Biochemist: The target is a eukaryotic subunit of the SCF E3 ubiquitin ligase complex.

Target sequence: MVRLCSSDNKEFVVDNDIAERSILIKNMLGDLGDSEATIPLPKVSGAILSKIIEYMTYHRNDPPASDDDTVTDITAWDSEFIKLDQGTLFEIILAANYMDIKSLLDLGCKHVADMIKGKSVEELRTLFSIENDFTPEEEERIRKENSWLE

Starting minibinder: MSDDESKKASRSRDLEKLIILTLGMLRFIEKRMSDDEDDDDDDDDDSAEKRELLDEIAPVIRKIFKYVGDIDKEEAAELALAAVEAVMKAS

Structural biologist: Every structure and binding outcome here is computed, not measured.

Biochemist: Would the binder bind better or worse with glutamate in place of Leu23, valine in place of Ile57, glutamate in place of Lys63 and leucine in place of Ile64? On the target, Leu23 touches Ile130, Ile57 grazes Leu94, Lys63 pairs with Asp106, and Ile64 meets Cys109, Val112 and Ala113.

Structural biologist: Worse, by prediction, with no reliable pose. The glutamates may put charge against hydrophobic Ile130 and repel Asp106. The starting design remains our template.

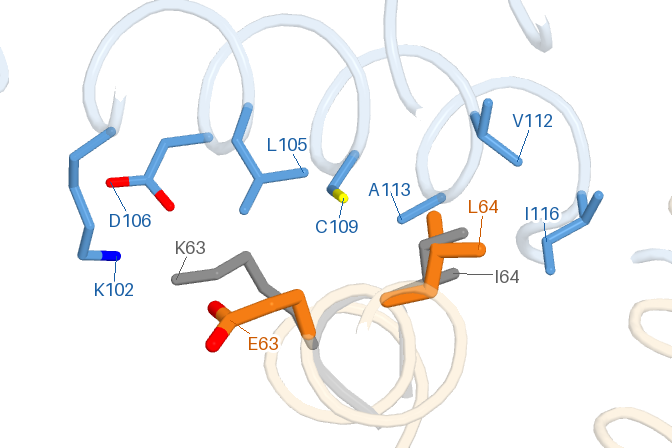
Binder mutations Lys63 to glutamate and Ile64 to leucine near target Asp106 and Val112, with old side chains gray, new ones orange and target residues blue. Throughout, dashed lines are the polar contacts of just the one model drawn; the discussion ignores those that don't recur across predictions.

Biochemist: Does leucine in place of Ile20, with methionine in place of Leu23, reduce affinity? Ile20 rests on target Val121, Leu124 and Arg125.

Structural biologist: No, predicted affinity stays about level, so the template stands. Leu20 trades target Leu124 for Ile130, which Met23 also touches. Keeping both hydrophobic probably suits this patch.

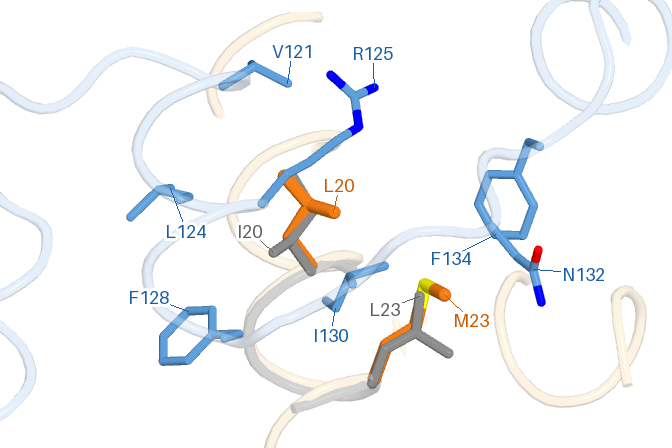
Binder Leu20 and Met23 near target Val121, Leu124 and Ile130.

Biochemist: Take glutamine in place of Leu21, serine in place of Val60, phenylalanine in place of Tyr67 and methionine in place of Lys73. The originals contact, respectively, target Phe90, Val112 and Phe128; Ile93 and Asn97; Cys109 and Lys110; and Asp69. Which way does binding move?

Structural biologist: Sharply downward in the prediction, leaving no trustworthy pose. Polar Gln21 and Ser60 plausibly suit their largely hydrophobic surroundings poorly.

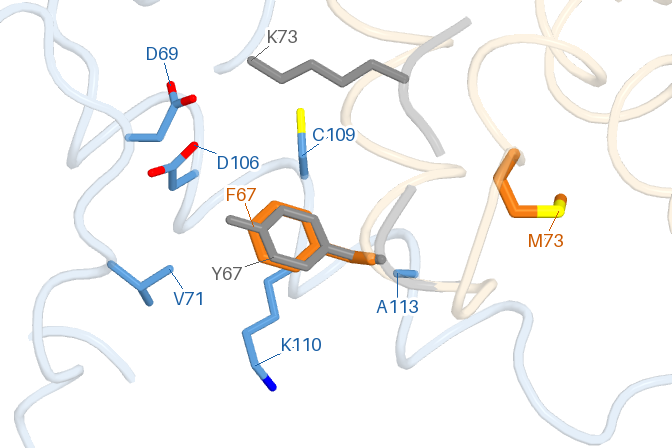
Binder Phe67 and Met73 near target Asp69, Cys109 and Lys110.

Biochemist: Does phenylalanine in place of Val60, with methionine in place of Ala86, weaken or strengthen the association? Ala86, in the third helix, touches target Phe134 and Ile142.

Structural biologist: It weakens the modelled association. Phe60 additionally reaches target Leu94 and Leu105, but Met86 finds no stable partner, and binder Glu56 loses its salt bridge to target Lys43. The added bulk may shift the helices.

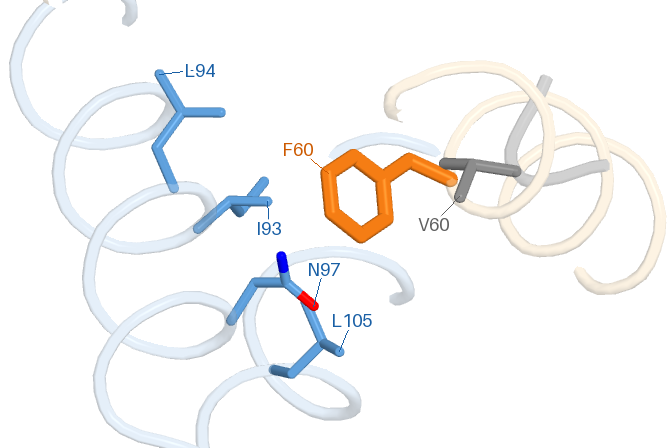
Binder Phe60 near target Ile93, Leu94, Asn97 and Leu105, with the old binder overlaid on the new pose.

Biochemist: Is leucine in place of Ile19, with lysine in place of Ile57, beneficial? Ile19 lies against target Phe134 and Ile142, while Ile57 skims Leu94.

Structural biologist: No, it is predicted to be detrimental, and the pose becomes uncertain. Lysine may be bringing charge into a nonpolar spot, though either mutation could be responsible.

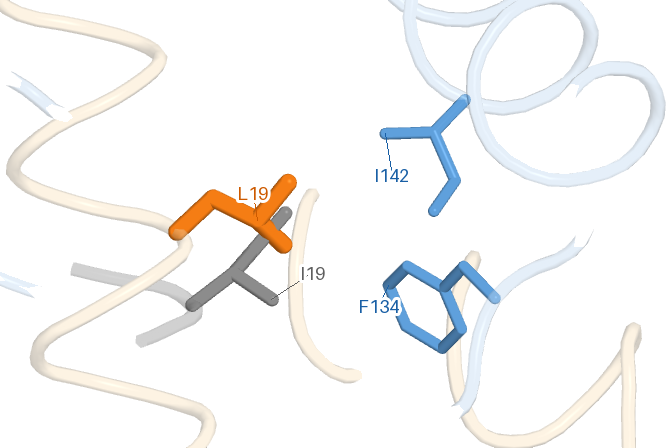
Binder Leu19 near target Phe134 and Ile142.

Biochemist: Would asparagine in place of Ile20, alanine in place of Glu56, histidine in place of Lys63 and arginine in place of Lys89 tighten or loosen the grip? Ile20 covers target Val121 and Leu124; the others pair with Lys43, Asp106 and Glu145, respectively.

Structural biologist: Loosen it, the prediction says, with no dependable pose. Giving up hydrophobic packing along with charge pairing is a likely cause.

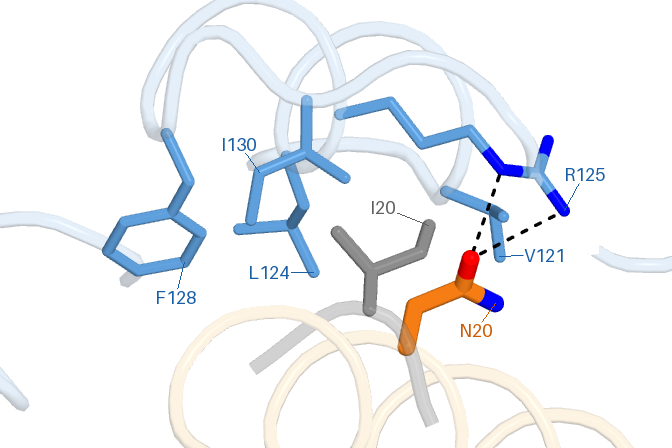
Binder Asn20 near target Val121, Leu124 and Arg125.

Biochemist: Is binding better or worse with tyrosine in place of Ile64 and histidine in place of Lys66? Ile64 nestles against target Cys109, Val112 and Ala113, and Lys66 pairs with Asp69.

Structural biologist: Much worse, as computed, and no convincing pose emerges. Tyrosine may be too large there, and mostly uncharged histidine is a poor partner for aspartate.

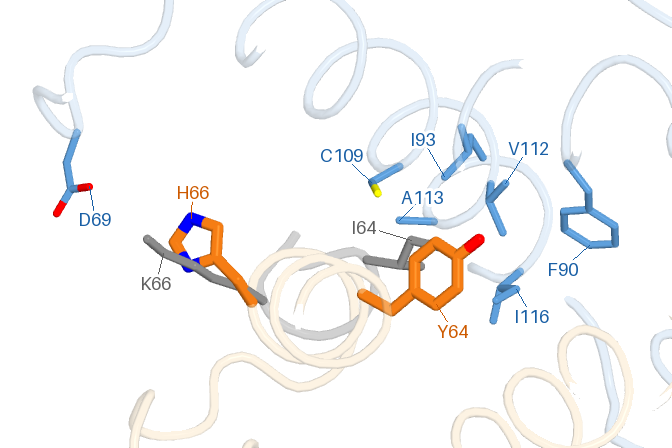
Binder Tyr64 and His66 near target Asp69, Cys109 and Val112.

Biochemist: Does methionine in place of Arg32, with proline in place of Val60, reduce affinity? Arg32 forms a salt bridge with target Glu91, and Val60 touches Ile93 and Asn97.

Structural biologist: Yes, it reduces predicted affinity. Met32 still touches Glu91 but cannot pair with its charge. Pro60 adds target Leu105, yet may distort the second helix.

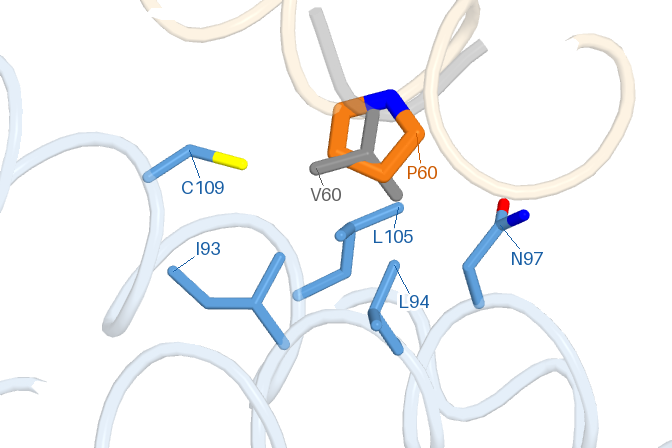
Binder Pro60 near target Ile93, Asn97 and Leu105.

Biochemist: Consider methionine in place of Leu23, leucine in place of Met25, histidine in place of Phe28 and lysine in place of Arg32. On the target, Leu23 touches Ile130, Met25 meets Phe90 and Leu94, Phe28 covers Gly87, Phe90 and Glu91, and Arg32 pairs with Glu91. Where does binding go?

Structural biologist: It stays roughly put in the prediction, as does the template. Leu25 loses Leu94, but Lys32 keeps the salt bridge and His28 hydrogen-bonds to Glu91, perhaps compensating.

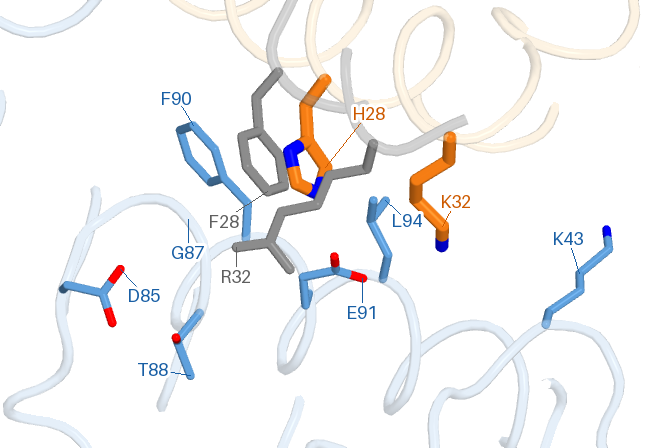
Binder His28 and Lys32 near target Phe90 and Glu91.

Biochemist: Does arginine in place of Lys73, with leucine in place of Ala86, weaken or strengthen association? Lys73 pairs with target Asp69, and Ala86 touches Phe134 and Ile142.

Structural biologist: Neither, apparently, in the model, so we keep the template. Arg73 loses the bridge and Leu86 merely brushes target Arg141, suggesting the original contacts are dispensable.

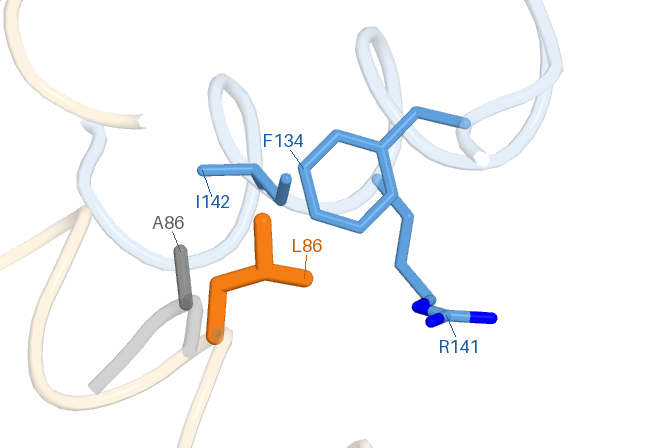
Binder Leu86 near target Phe134, Arg141 and Ile142.

Biochemist: Is it beneficial to have alanine in place of Gly24, arginine in place of Ser34, tyrosine in place of Lys50 and lysine in place of Pro59? Gly24 lightly touches target Phe90, Phe128 and Ile130, Pro59 grazes Asn97, and the others lack steady contacts.

Structural biologist: Yes, a benefit is predicted, and this becomes the template. Ala24 sits snugly against those hydrophobic residues, while the other new side chains make no lasting target contact. Its methyl may fill a gap, and replacing glycine and proline may steady the helices, but the credit cannot be divided.

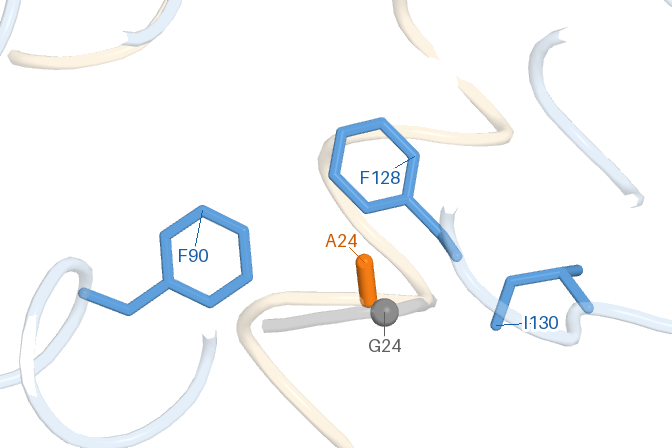
Binder Ala24 near target Phe90, Phe128 and Ile130.

Biochemist: Would leucine in place of Ile20, histidine in place of Phe28, lysine in place of Arg32 and isoleucine in place of Leu53 tighten or loosen the grip? On the target, Ile20 now spans Val121, Leu124, Arg125 and Ile130, Phe28 covers Gln86, Gly87 and Phe90, Arg32 pairs with Glu91, and Leu53 skims Leu94.

Structural biologist: The modelled grip loosens. His28 and Lys32 both engage Glu91, but contacts from these positions to Phe90, Leu124 and Leu94 disappear. Polar bonds may not repay that lost packing.

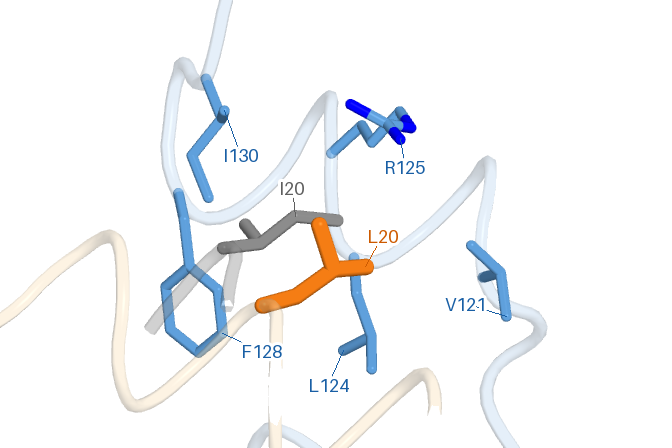
Binder Leu20 near target Val121, Arg125 and Ile130.

Biochemist: Better or worse with leucine in place of Ile20 and valine in place of Ile64, which touch the target's Leu124 and Val112 patches, respectively?

Structural biologist: Worse, by prediction. Val64 keeps its partners but is smaller, and Leu20 again misses Leu124. With Ile20 already reaching Ile130 in this template, leucine may have nothing to offer in exchange.

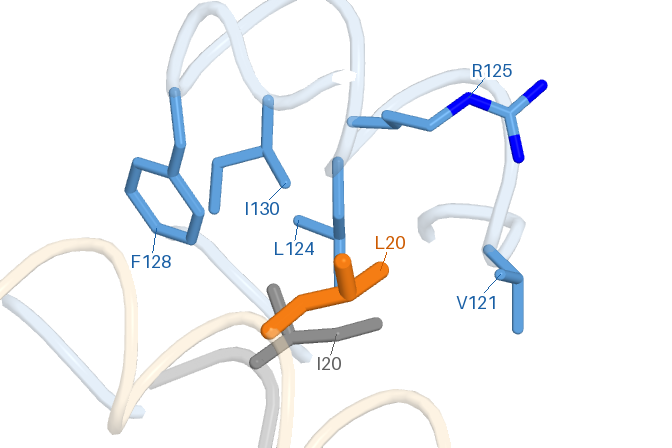
Binder Leu20 near target Val121, Leu124 and Ile130.

Biochemist: Does aspartate in place of Glu52, with valine in place of Leu79, reduce affinity? Glu52 pairs with target Lys43, and Leu79 touches Trp148.

Structural biologist: Yes, it greatly reduces computed affinity. Both lose steady target contact, probably because they are too short, and binder Leu15 leaves target Asn146.

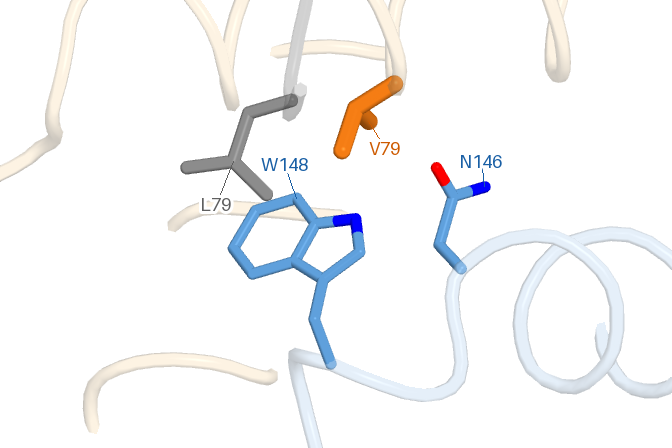
Binder Val79 near target Asn146 and Trp148.

Biochemist: In what direction would valine in place of Leu15 and alanine in place of Val68 move binding? Leu15 touches target Asn146 and Leu149, and Val68 meets Ala113 and Ile116.

Structural biologist: Downward, in the prediction. Val15 loses Leu149; Ala68 retains its neighbours but presumably buries less surface.

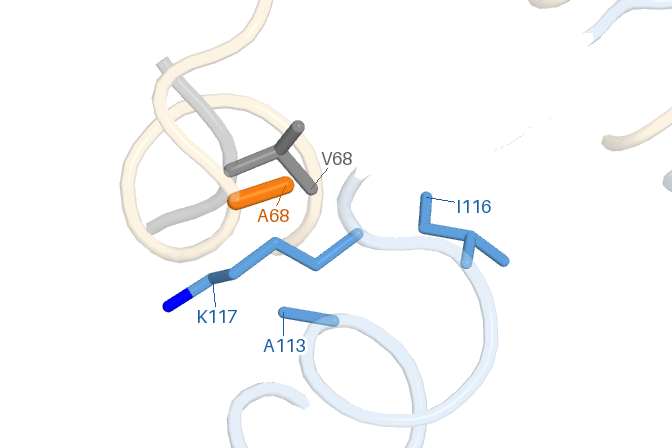
Binder Ala68 near target Ala113 and Ile116.

Biochemist: Does leucine in place of Ala24, with phenylalanine in place of Met25, weaken or strengthen association? Both originals touch target Phe90, with Ala24 also meeting Phe128 and Ile130, and Met25 meeting Leu94.

Structural biologist: The model says it weakens. Leu24 keeps its partners, but Phe25 loses Leu94, and binder Leu21 leaves target Phe90 and Val112. That suggests crowding.

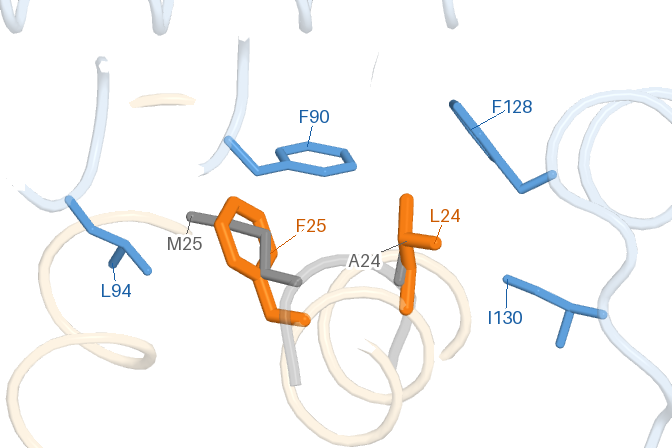
Binder Leu24 and Phe25 near target Phe90, Leu94 and Phe128.

Biochemist: Is threonine in place of Ile20, with phenylalanine in place of Lys63, beneficial? Ile20 covers the target's Leu124 patch, and Lys63 lies along Leu105 and Cys109 while pairing with Asp106.

Structural biologist: No, it is predicted to be highly detrimental, with no credible pose. Threonine offers less hydrophobic surface and phenylalanine cannot form the salt bridge; both may matter.

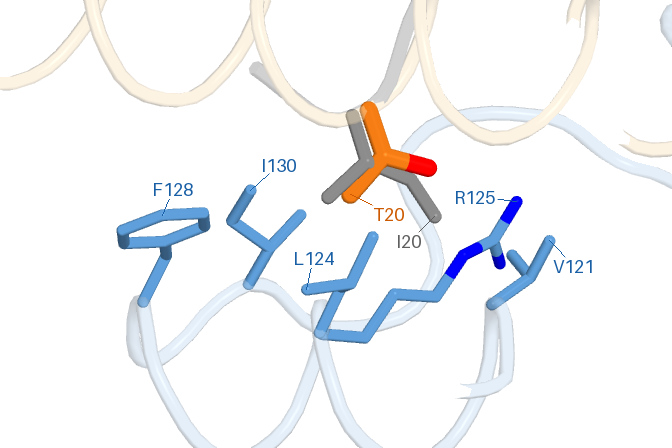
Binder Thr20 near target Val121, Leu124 and Ile130.

Biochemist: Would glutamine in place of Ile29 and arginine in place of Ser47 tighten or loosen the grip? Ile29 touches target Leu94, while Ser47 has no steady partner.

Structural biologist: Tighten it greatly, by prediction, making this the template. Gln29 still touches Leu94, and Arg47 has no stable target contact. Binder Lys17 gains target Ser120 and binder Val60 regains target Asn97, but these small changes hardly explain the improvement.

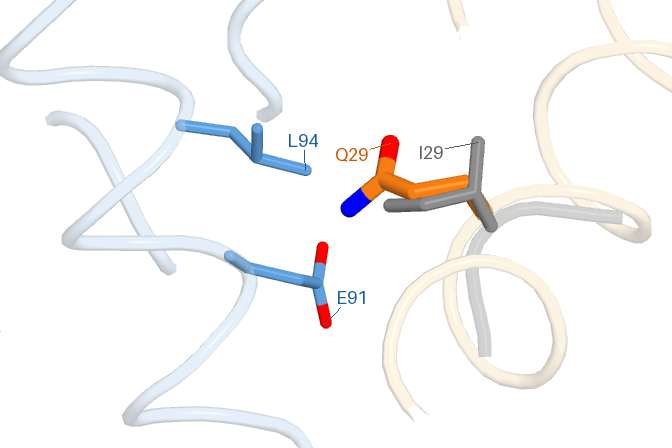
Binder Gln29 near target Glu91 and Leu94.

Biochemist: Which design is best overall?

Structural biologist: That one, predicted to bind far better than the start. It carries Ala24, Gln29, Arg34, Arg47, Tyr50 and Lys59.

Final sequence: MSDDESKKASRSRDLEKLIILTLAMLRFQEKRMRDDEDDDDDDDDDRAEYRELLDEIAKVIRKIFKYVGDIDKEEAAELALAAVEAVMKAS

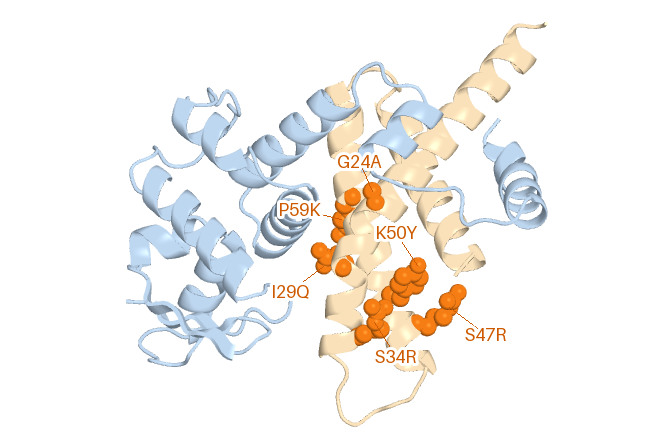
The final complex, with the target pale blue, the binder pale orange and side chains that differ from the start as orange spheres.

Biochemist: So what does this target want from a binder?

Structural biologist: The predictions favor closely fitted hydrophobic side chains. In the binder's first helix, Ile20, Leu21, Ala24, Met25 and Phe28 cover the target surface around Phe90, Leu124, Phe128 and Ile130. In the second, Val60, Ile64, Tyr67 and Val68 cover target Ile93 and the stretch from Cys109 to Ile116. Binder Leu15 and Leu79 reach the target's C-terminal end.

Around that core, they favor complementary charges: binder Arg32 with target Glu91, binder Glu52 and Glu56 with target Lys43, and binder Lys63 with target Asp106.

They argue against polar residues at binder positions 20 and 21, bulk at 24, 60 and 64, shorter side chains at 15, 52, 68 and 79, and losing the positive charge at 63. Since mutations came in groups, each single-position preference remains an inference.